Reshaping a minibinder against a HEPN domain-containing protein

The surface that the binder covered on its target, a HEPN domain-containing protein from Actinomycetes, comprised a largely hydrophobic helical face and a neighbouring strand. The 63-residue minibinder laid its first helix along that face and paired its own short strand with the target's.

Target sequence: MTELKLQEDLRKYLCLRCAGFLEQVTHVILTSYLVQKSSGPILEFSKSSFIYAPNLRVNPFISLIGRFGNEKKSAFEKFLNSNRRDILSDLLEVRNDVAHGKMHGGRKLDPARYVAICEEVYDWLVENFLGDSVEVLNEEGKTVGYSNIGR

Starting binder: RRRLEYRPSPDAGPNEPELQRLVDRANELWEDFVLVRFLVNLVFGDGPDEEDLEFLRRRLRRR

In silico complex, binder last:
Amino acid sequence: MTELKLQEDLRKYLCLRCAGFLEQVTHVILTSYLVQKSSGPILEFSKSSFIYAPNLRVNPFISLIGRFGNEKKSAFEKFLNSNRRDILSDLLEVRNDVAHGKMHGGRKLDPARYVAICEEVYDWLVENFLGDSVEVLNEEGKTVGYSNIGR
Amino acid sequence: RRRLEYRPSPDAGPNEPELQRLVDRANELWEDFVLVRFLVNLVFGDGPDEEDLEFLRRRLRRR
């Protein structure tokens, strides 16, 4: 029983950490895109007009991506399809569910699925918003992102 | 672990120092997330993988 209570508490904590990571890293990557693609007054206007609200649910999250164009929105929706979308929706609800002591929609909190979706969304964001300006290295030191072959 | 490394490109523009700082912040967030992945694998999986163990050994050696 003590081990089960410890696992329950750790499960909640780890799911909150996943949601926090995804929220923060998304903001960083989207801000990086603005910094890459604009400067001076245009950059300042974009930053002042670009409000990243915490605790976004999945539809507002998709809409946030869509503010950077219909091509990115469509690509993100295709990347999500039904399976990733459900997992992402569950993750983005986790803070509310933990705060209110709820089991989310009859689904159990599942840290492994949330770790996986965080990795997949992070990779997608890097490829689609940073791929031209930075390299992404794997654990072996090899580039897995874009290449400036023609530079 | 995933890393971001800034390299010049034709469209990097005049904001390279700010972009580098944001990339560094993304790397910091990722490194903190590796701790989360380590714990998930330890408690709910088949144990931590070798890459996560090596990453944590390096963090523990800092002074």

All structures and binding effects here, however plausible, were computed rather than measured. Each step was compared with the best design so far, the incumbent, and its swaps were carried forward only where stated.

Step 1. Pro8Trp changed a strand residue without lasting target contact, and Phe33Ala removed a helix ring lying against target Phe21, Val115, Cys118 and Glu119. When these swaps were introduced, predicted binding declined sharply. Trp8 found no steady partner, and Ala33 reached only target Phe21. Lost hydrophobic packing was the likeliest cause, although neither swap was tested alone.

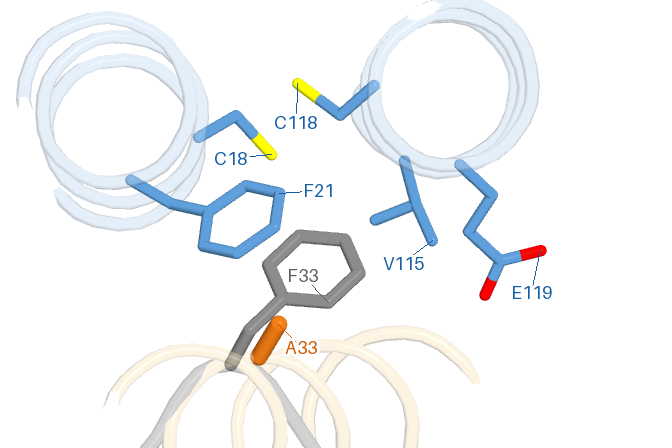
Phe33Ala, with the old side chain gray, the new one orange, and target Phe21, Val115, Cys118 and Glu119 blue. Dashes in these pictures mark polar contacts in a single prediction; the discussion ignores those that don't recur across predictions.

Step 2. Leu19Asn and Phe44Tyr altered opposite ends of the first helix, where leucine touched target Ser32 and Gln36, and phenylalanine touched target Arg11, Leu14 and Pro111. For modelled binding, the pair was inconsequential. Asn19 hydrogen-bonded to target Ser32 and Tyr44 kept the ring's partners, suggesting that both sites accepted some polarity.

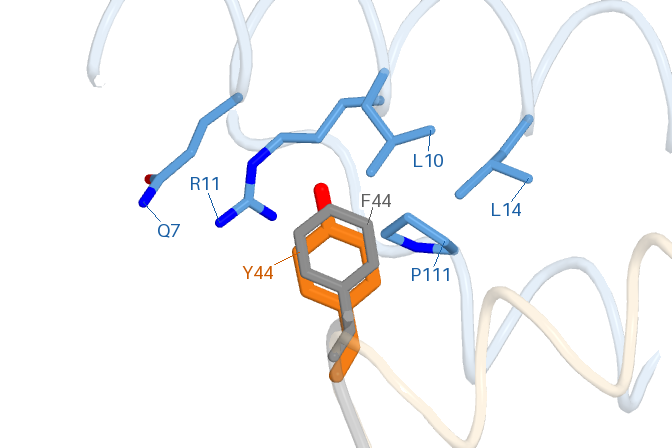
Phe44Tyr beside target Arg11, Leu14 and Pro111.

Step 3. Arg3Glu changed a loop residue backbone-bonded to target Leu137, and Trp30Pro removed a helix ring touching target Phe21, Glu119 and Tyr122. In this variant, predicted recognition was essentially intact. Glu3 kept the backbone bond, while Pro30 touched only target Tyr122. The large ring appeared dispensable, even when replaced by proline, which usually strains a helix.

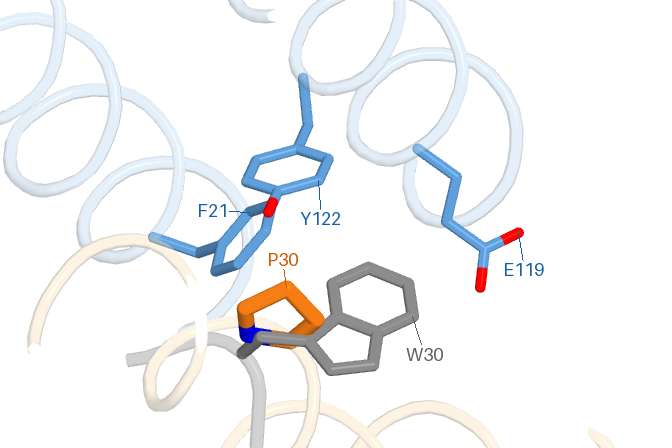
Trp30Pro beside target Phe21, Glu119 and Tyr122.

Step 4. Glu5Arg changed a strand residue backbone-paired with target Glu135, and Phe33Leu shrank the side chain facing target Phe21, Val115, Cys118 and Glu119. In silico, affinity was scarcely altered. Arg5 added a salt bridge to target Glu135, and Leu33 retained target Phe21 and Cys118. Leucine probably filled enough of the site, though opposing effects could have cancelled.

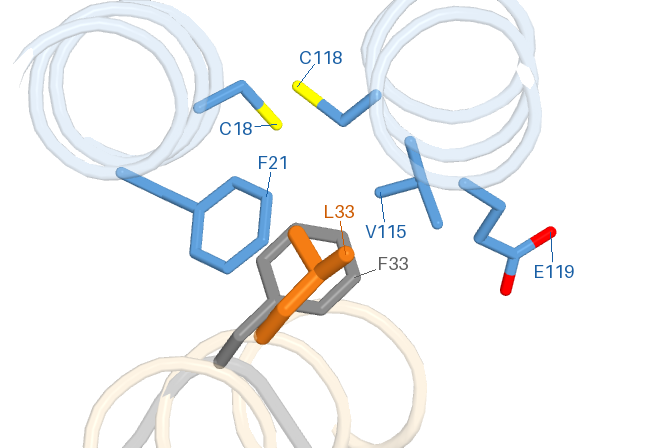
Phe33Leu among target Phe21, Val115, Cys118 and Glu119.

Step 5. Pro14Ser replaced a loop residue touching target Ser39, and Val40Arg a helix residue against target Leu14, Pro111, Ala112 and Val115. With both, the modelled binder held the target about as firmly. Ser14 lost its contact, but Arg40 kept valine's partners, presumably through its hydrocarbon stem. The backbone bond to target Leu137 moved from binder Arg3 to Glu5, and binder Tyr6 met target Val126.

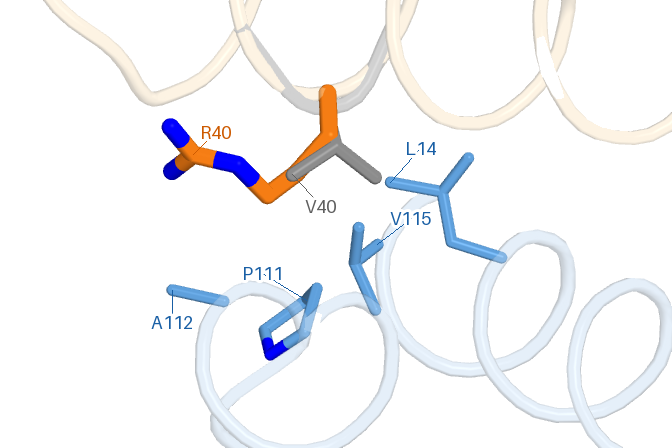
Val40Arg beside target Leu14, Pro111, Ala112 and Val115.

Step 6. Arg25Gln and Leu29Asp lay mid-helix, where arginine hydrogen-bonded to target Gln24 and leucine touched target Phe21, Gln24 and Val25. There was reason to expect neither stronger nor weaker binding. Gln25 lost the hydrogen bond, but Asp29 formed its own to target Gln24 while keeping leucine's neighbours, perhaps compensating.

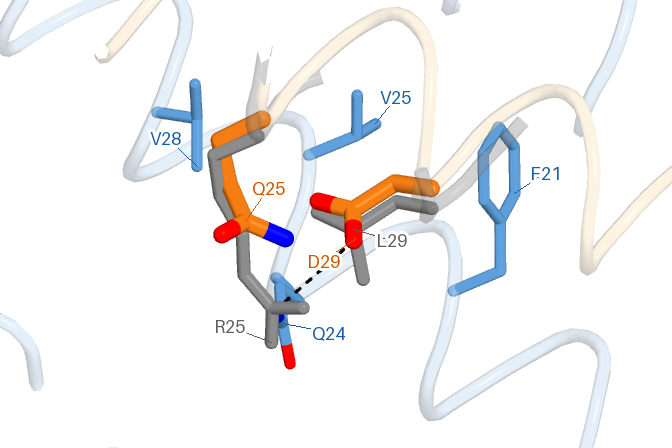
Leu29Asp and Arg25Gln beside target Phe21, Gln24, Val25 and Val28.

Step 7. Arg1His changed a terminus that only grazed target Leu137 to Glu139, and Leu22Ser removed helix packing against target Val28, Thr31, Ser32 and Val35. When they entered the incumbent, predicted binding held steady. His1 remained peripheral, and Ser22 hydrogen-bonded to target Ser32, which may have offset the lost packing.

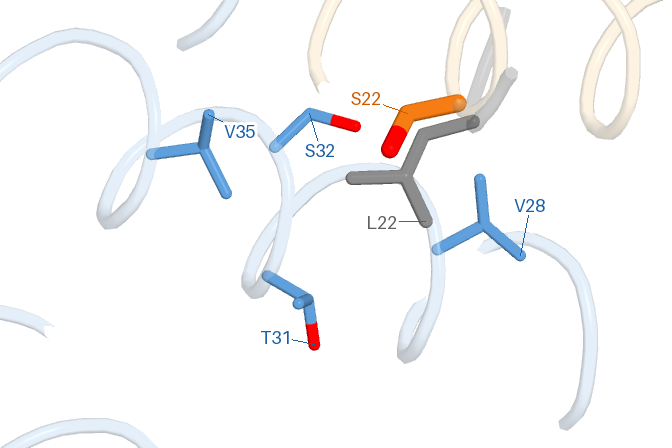
Leu22Ser beside target Val28, Thr31, Ser32 and Val35.

Step 8. Asn15Lys altered a loop residue bonded to the target backbone at Val35 and Ser38, and Leu29Phe enlarged the side chain against target Phe21, Gln24 and Val25. For computed binding, the swaps mattered little. Lys15 added a bond to the backbone of target Gln36, Phe29 exchanged target Val25 for Val28, and the strand shifted as in step 5. Both sites seemed to have room for larger residues.

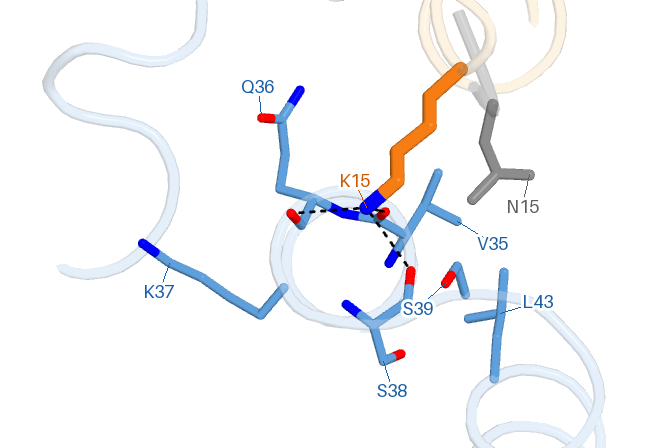
Asn15Lys beside target Val35, Gln36 and Ser38.

Step 9. Arg3Lys changed the residue backbone-bonded to target Leu137, and Leu39Gln a helix residue resting on target Leu14. In this variant, modelled recognition was preserved. Lys3 merely brushed its former partner, while Gln39 kept leucine's contact. Apparently neither that backbone bond nor a fully hydrophobic residue at binder position 39 was essential.

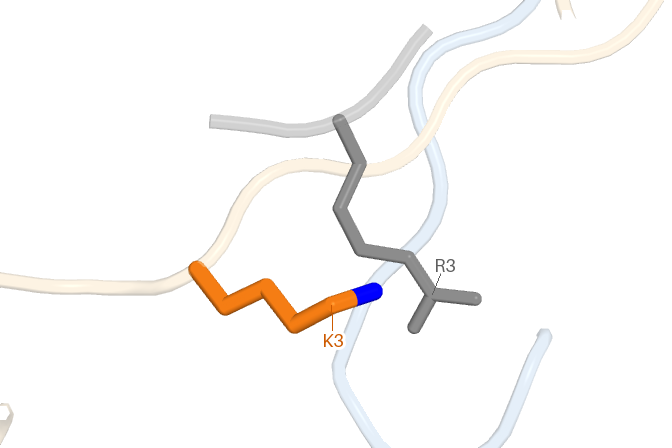
Arg3Lys, with the old binder laid onto the new pose and no target residue near enough to draw.

Step 10. Arg3Tyr and Phe33Leu revisited the loop residue bonded to target Leu137 and the ring against target Phe21, Val115, Cys118 and Glu119. In silico, affinity rose, and this variant became the incumbent. Tyr3 had no lasting contact, and Leu33 kept the ring's partners except Val115. Binder Glu5 now paired with target Leu137, and binder Tyr6 settled against target Tyr122 and Val126. This shift may have helped, but similar shifts in steps 5 and 8, like Phe33Leu in step 4, had brought no gain, so the contacts did not fully explain the result.

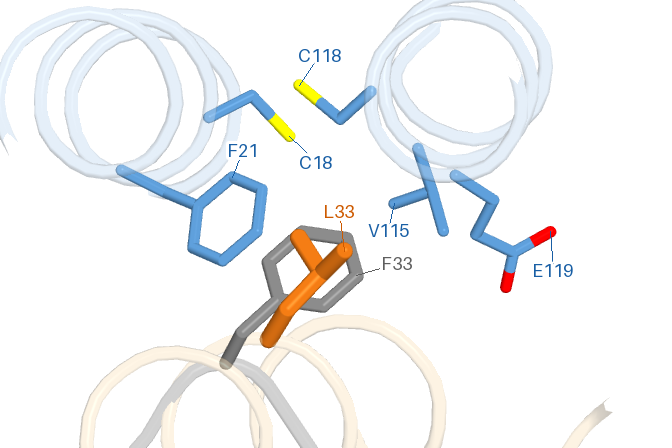
Phe33Leu beside target Cys18, Phe21, Val115, Cys118 and Glu119.

Step 11. Glu5Asp shortened the strand residue paired with target Leu137, and Glu18Met replaced a helix residue salt-bridged to target Lys47. With these swaps, the binder was predicted to hold about as firmly. Asp5 preserved the pairing, and Met18 lost the bridge but still touched target Val35, suggesting that the bridge contributed little.

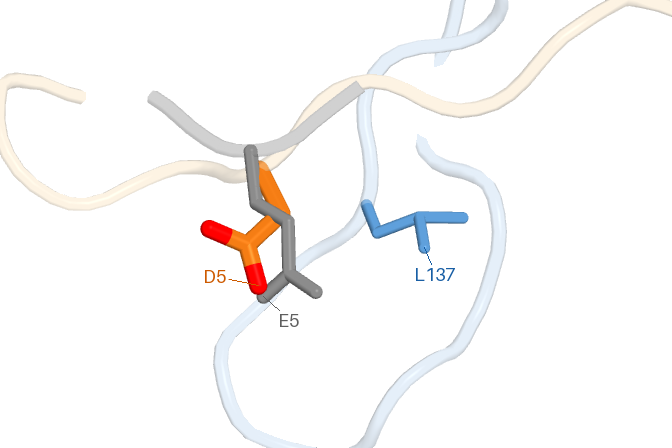
Glu5Asp beside target Leu137.

Step 12. Arg7Asp reversed the charge of a strand residue joined to target Glu135 by a backbone bond and a salt bridge, and Val36Ile enlarged a helix residue touching target Leu14 and Arg17. There was reason to expect weaker binding. Asp7 put negative charge near target Glu135, Ile36 lost target Leu14, and the strand slipped back, parting binder Tyr6 from target Tyr122 and Val126. Repulsion was a plausible cause, though either swap could have contributed.

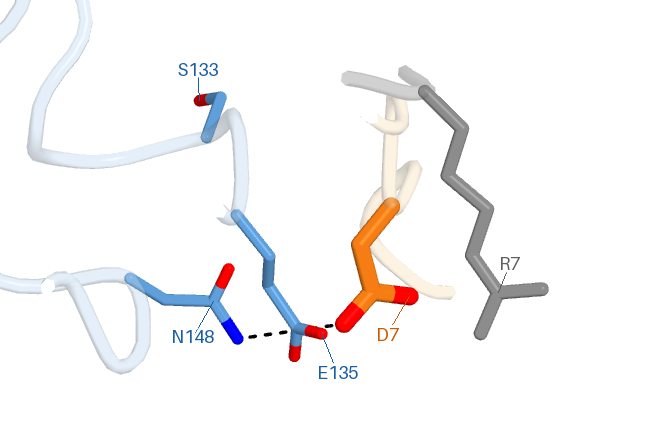
Arg7Asp beside target Ser133 and Glu135, with the old binder laid onto the new pose.

Step 13. Leu33His changed the residue against target Phe21, Cys118 and Glu119, and Arg58Tyr a second-helix residue salt-bridged to target Glu139. When both were introduced, computed binding declined. His33 hydrogen-bonded to target Glu119 but left Cys118, and Tyr58 made no steady contact. A polar ring in a hydrophobic site, the lost bridge, or both could have been responsible.

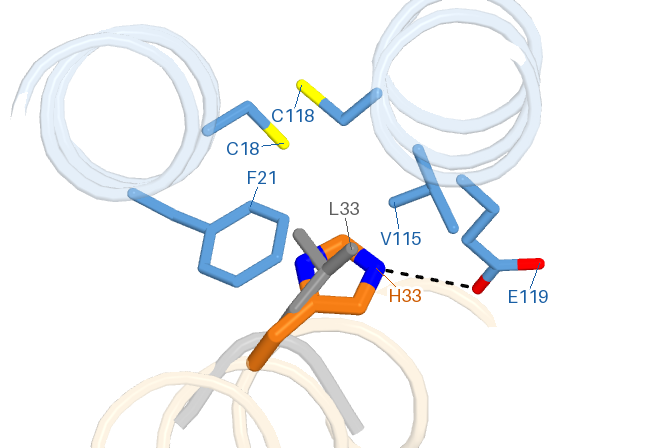
Leu33His among target Phe21, Val115, Cys118 and Glu119.

Step 14. Tyr6Trp enlarged the strand ring against target Tyr122, Val126, Val134 and Val136, and Glu18Tyr replaced the partner of target Lys47. For predicted binding, the pair was inconsequential. Trp6 hydrogen-bonded to target Tyr122 and touched Leu130 and Val134, while Tyr18 lay against target Val35 and Lys47. New contacts probably made up for old ones.

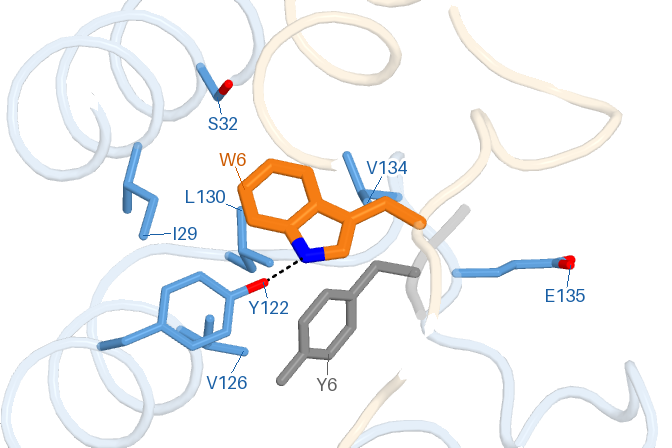
Tyr6Trp beside target Tyr122, Val126, Leu130 and Val134.

Step 15. Leu33Ala trimmed the residue against target Phe21, Cys118 and Glu119, and Val36Ile enlarged the one against target Leu14 and Arg17. In this variant, modelled recognition was poorer. Ala33 retained only target Phe21, Ile36 touched target Arg17 and Cys18, and the strand slipped back again. The echo of step 1 implicated alanine's small size, although Val36Ile had also accompanied the decline in step 12.

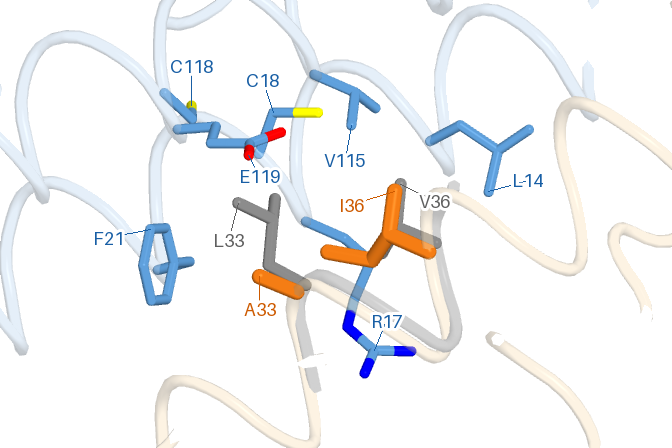
Val36Ile and Leu33Ala beside target Leu14, Arg17, Cys18, Phe21 and Cys118.

Step 16. Glu5Arg reversed the charge of the residue paired with target Leu137, and Trp30Phe shrank the ring touching target Glu119 and Tyr122. In silico, affinity rose, and both swaps were kept. Arg5 preserved the backbone bond without forming a salt bridge, and Phe30 touched only target Tyr122. Arginine may have suited the acidic target strand, but no new contact explained the gain, and Glu5Arg had belonged to a neutral pair in step 4.

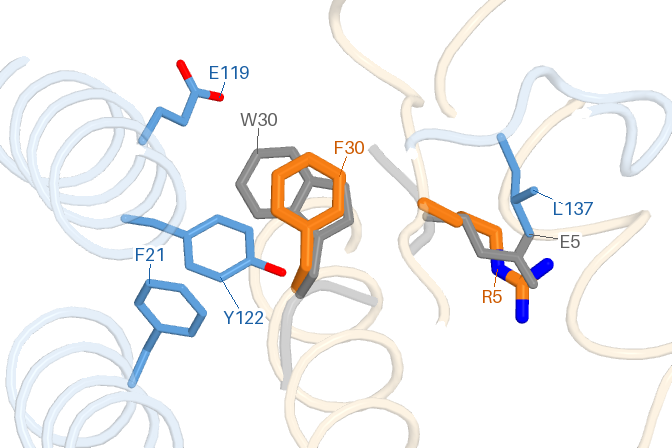
Glu5Arg and Trp30Phe with target Phe21, Glu119, Tyr122 and Leu137.

This last incumbent was the best design overall. It carried Arg3Tyr, Glu5Arg, Trp30Phe and Phe33Leu, had a confidently modelled interface, and was predicted to bind better than the starting design.

Final binder: RRYLRYRPSPDAGPNEPELQRLVDRANELFEDLVLVRFLVNLVFGDGPDEEDLEFLRRRLRRR

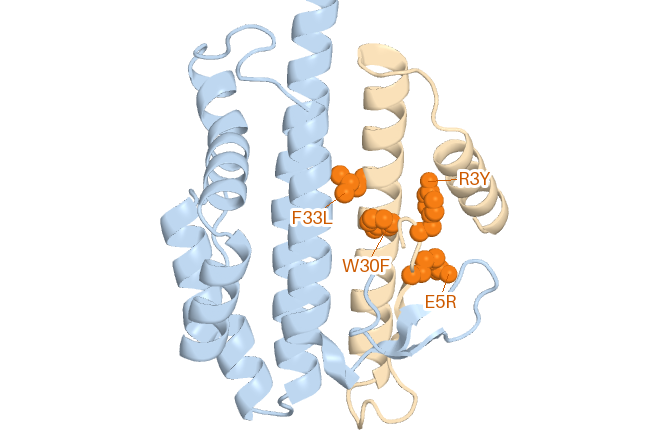
The final complex, with the target pale blue, the binder pale orange, and side chains differing from the start as orange spheres.

The predictions favored a binder helix presenting mainly hydrophobic side chains at positions 29, 33, 36, 40 and 44 to the face around target Leu14 and Phe21. Binder position 33 appeared the most demanding: leucine or phenylalanine served, whereas every variant with alanine or histidine fared worse. Valine was the safer choice at 36, and phenylalanine sufficed at 30. Binder positions 19, 22, 29, 39 and 40 tolerated polar residues that kept their packing or found a hydrogen bond.

Along the strand, the predictions favored backbone pairing with target Glu135 and Leu137, an aromatic ring at binder position 6, and arginine at 5. They also favored keeping binder Arg7 and Arg58 opposite target Glu135 and Glu139, and avoiding an acid at binder position 7. Because the swaps always came in pairs, each single-position preference remained an inference.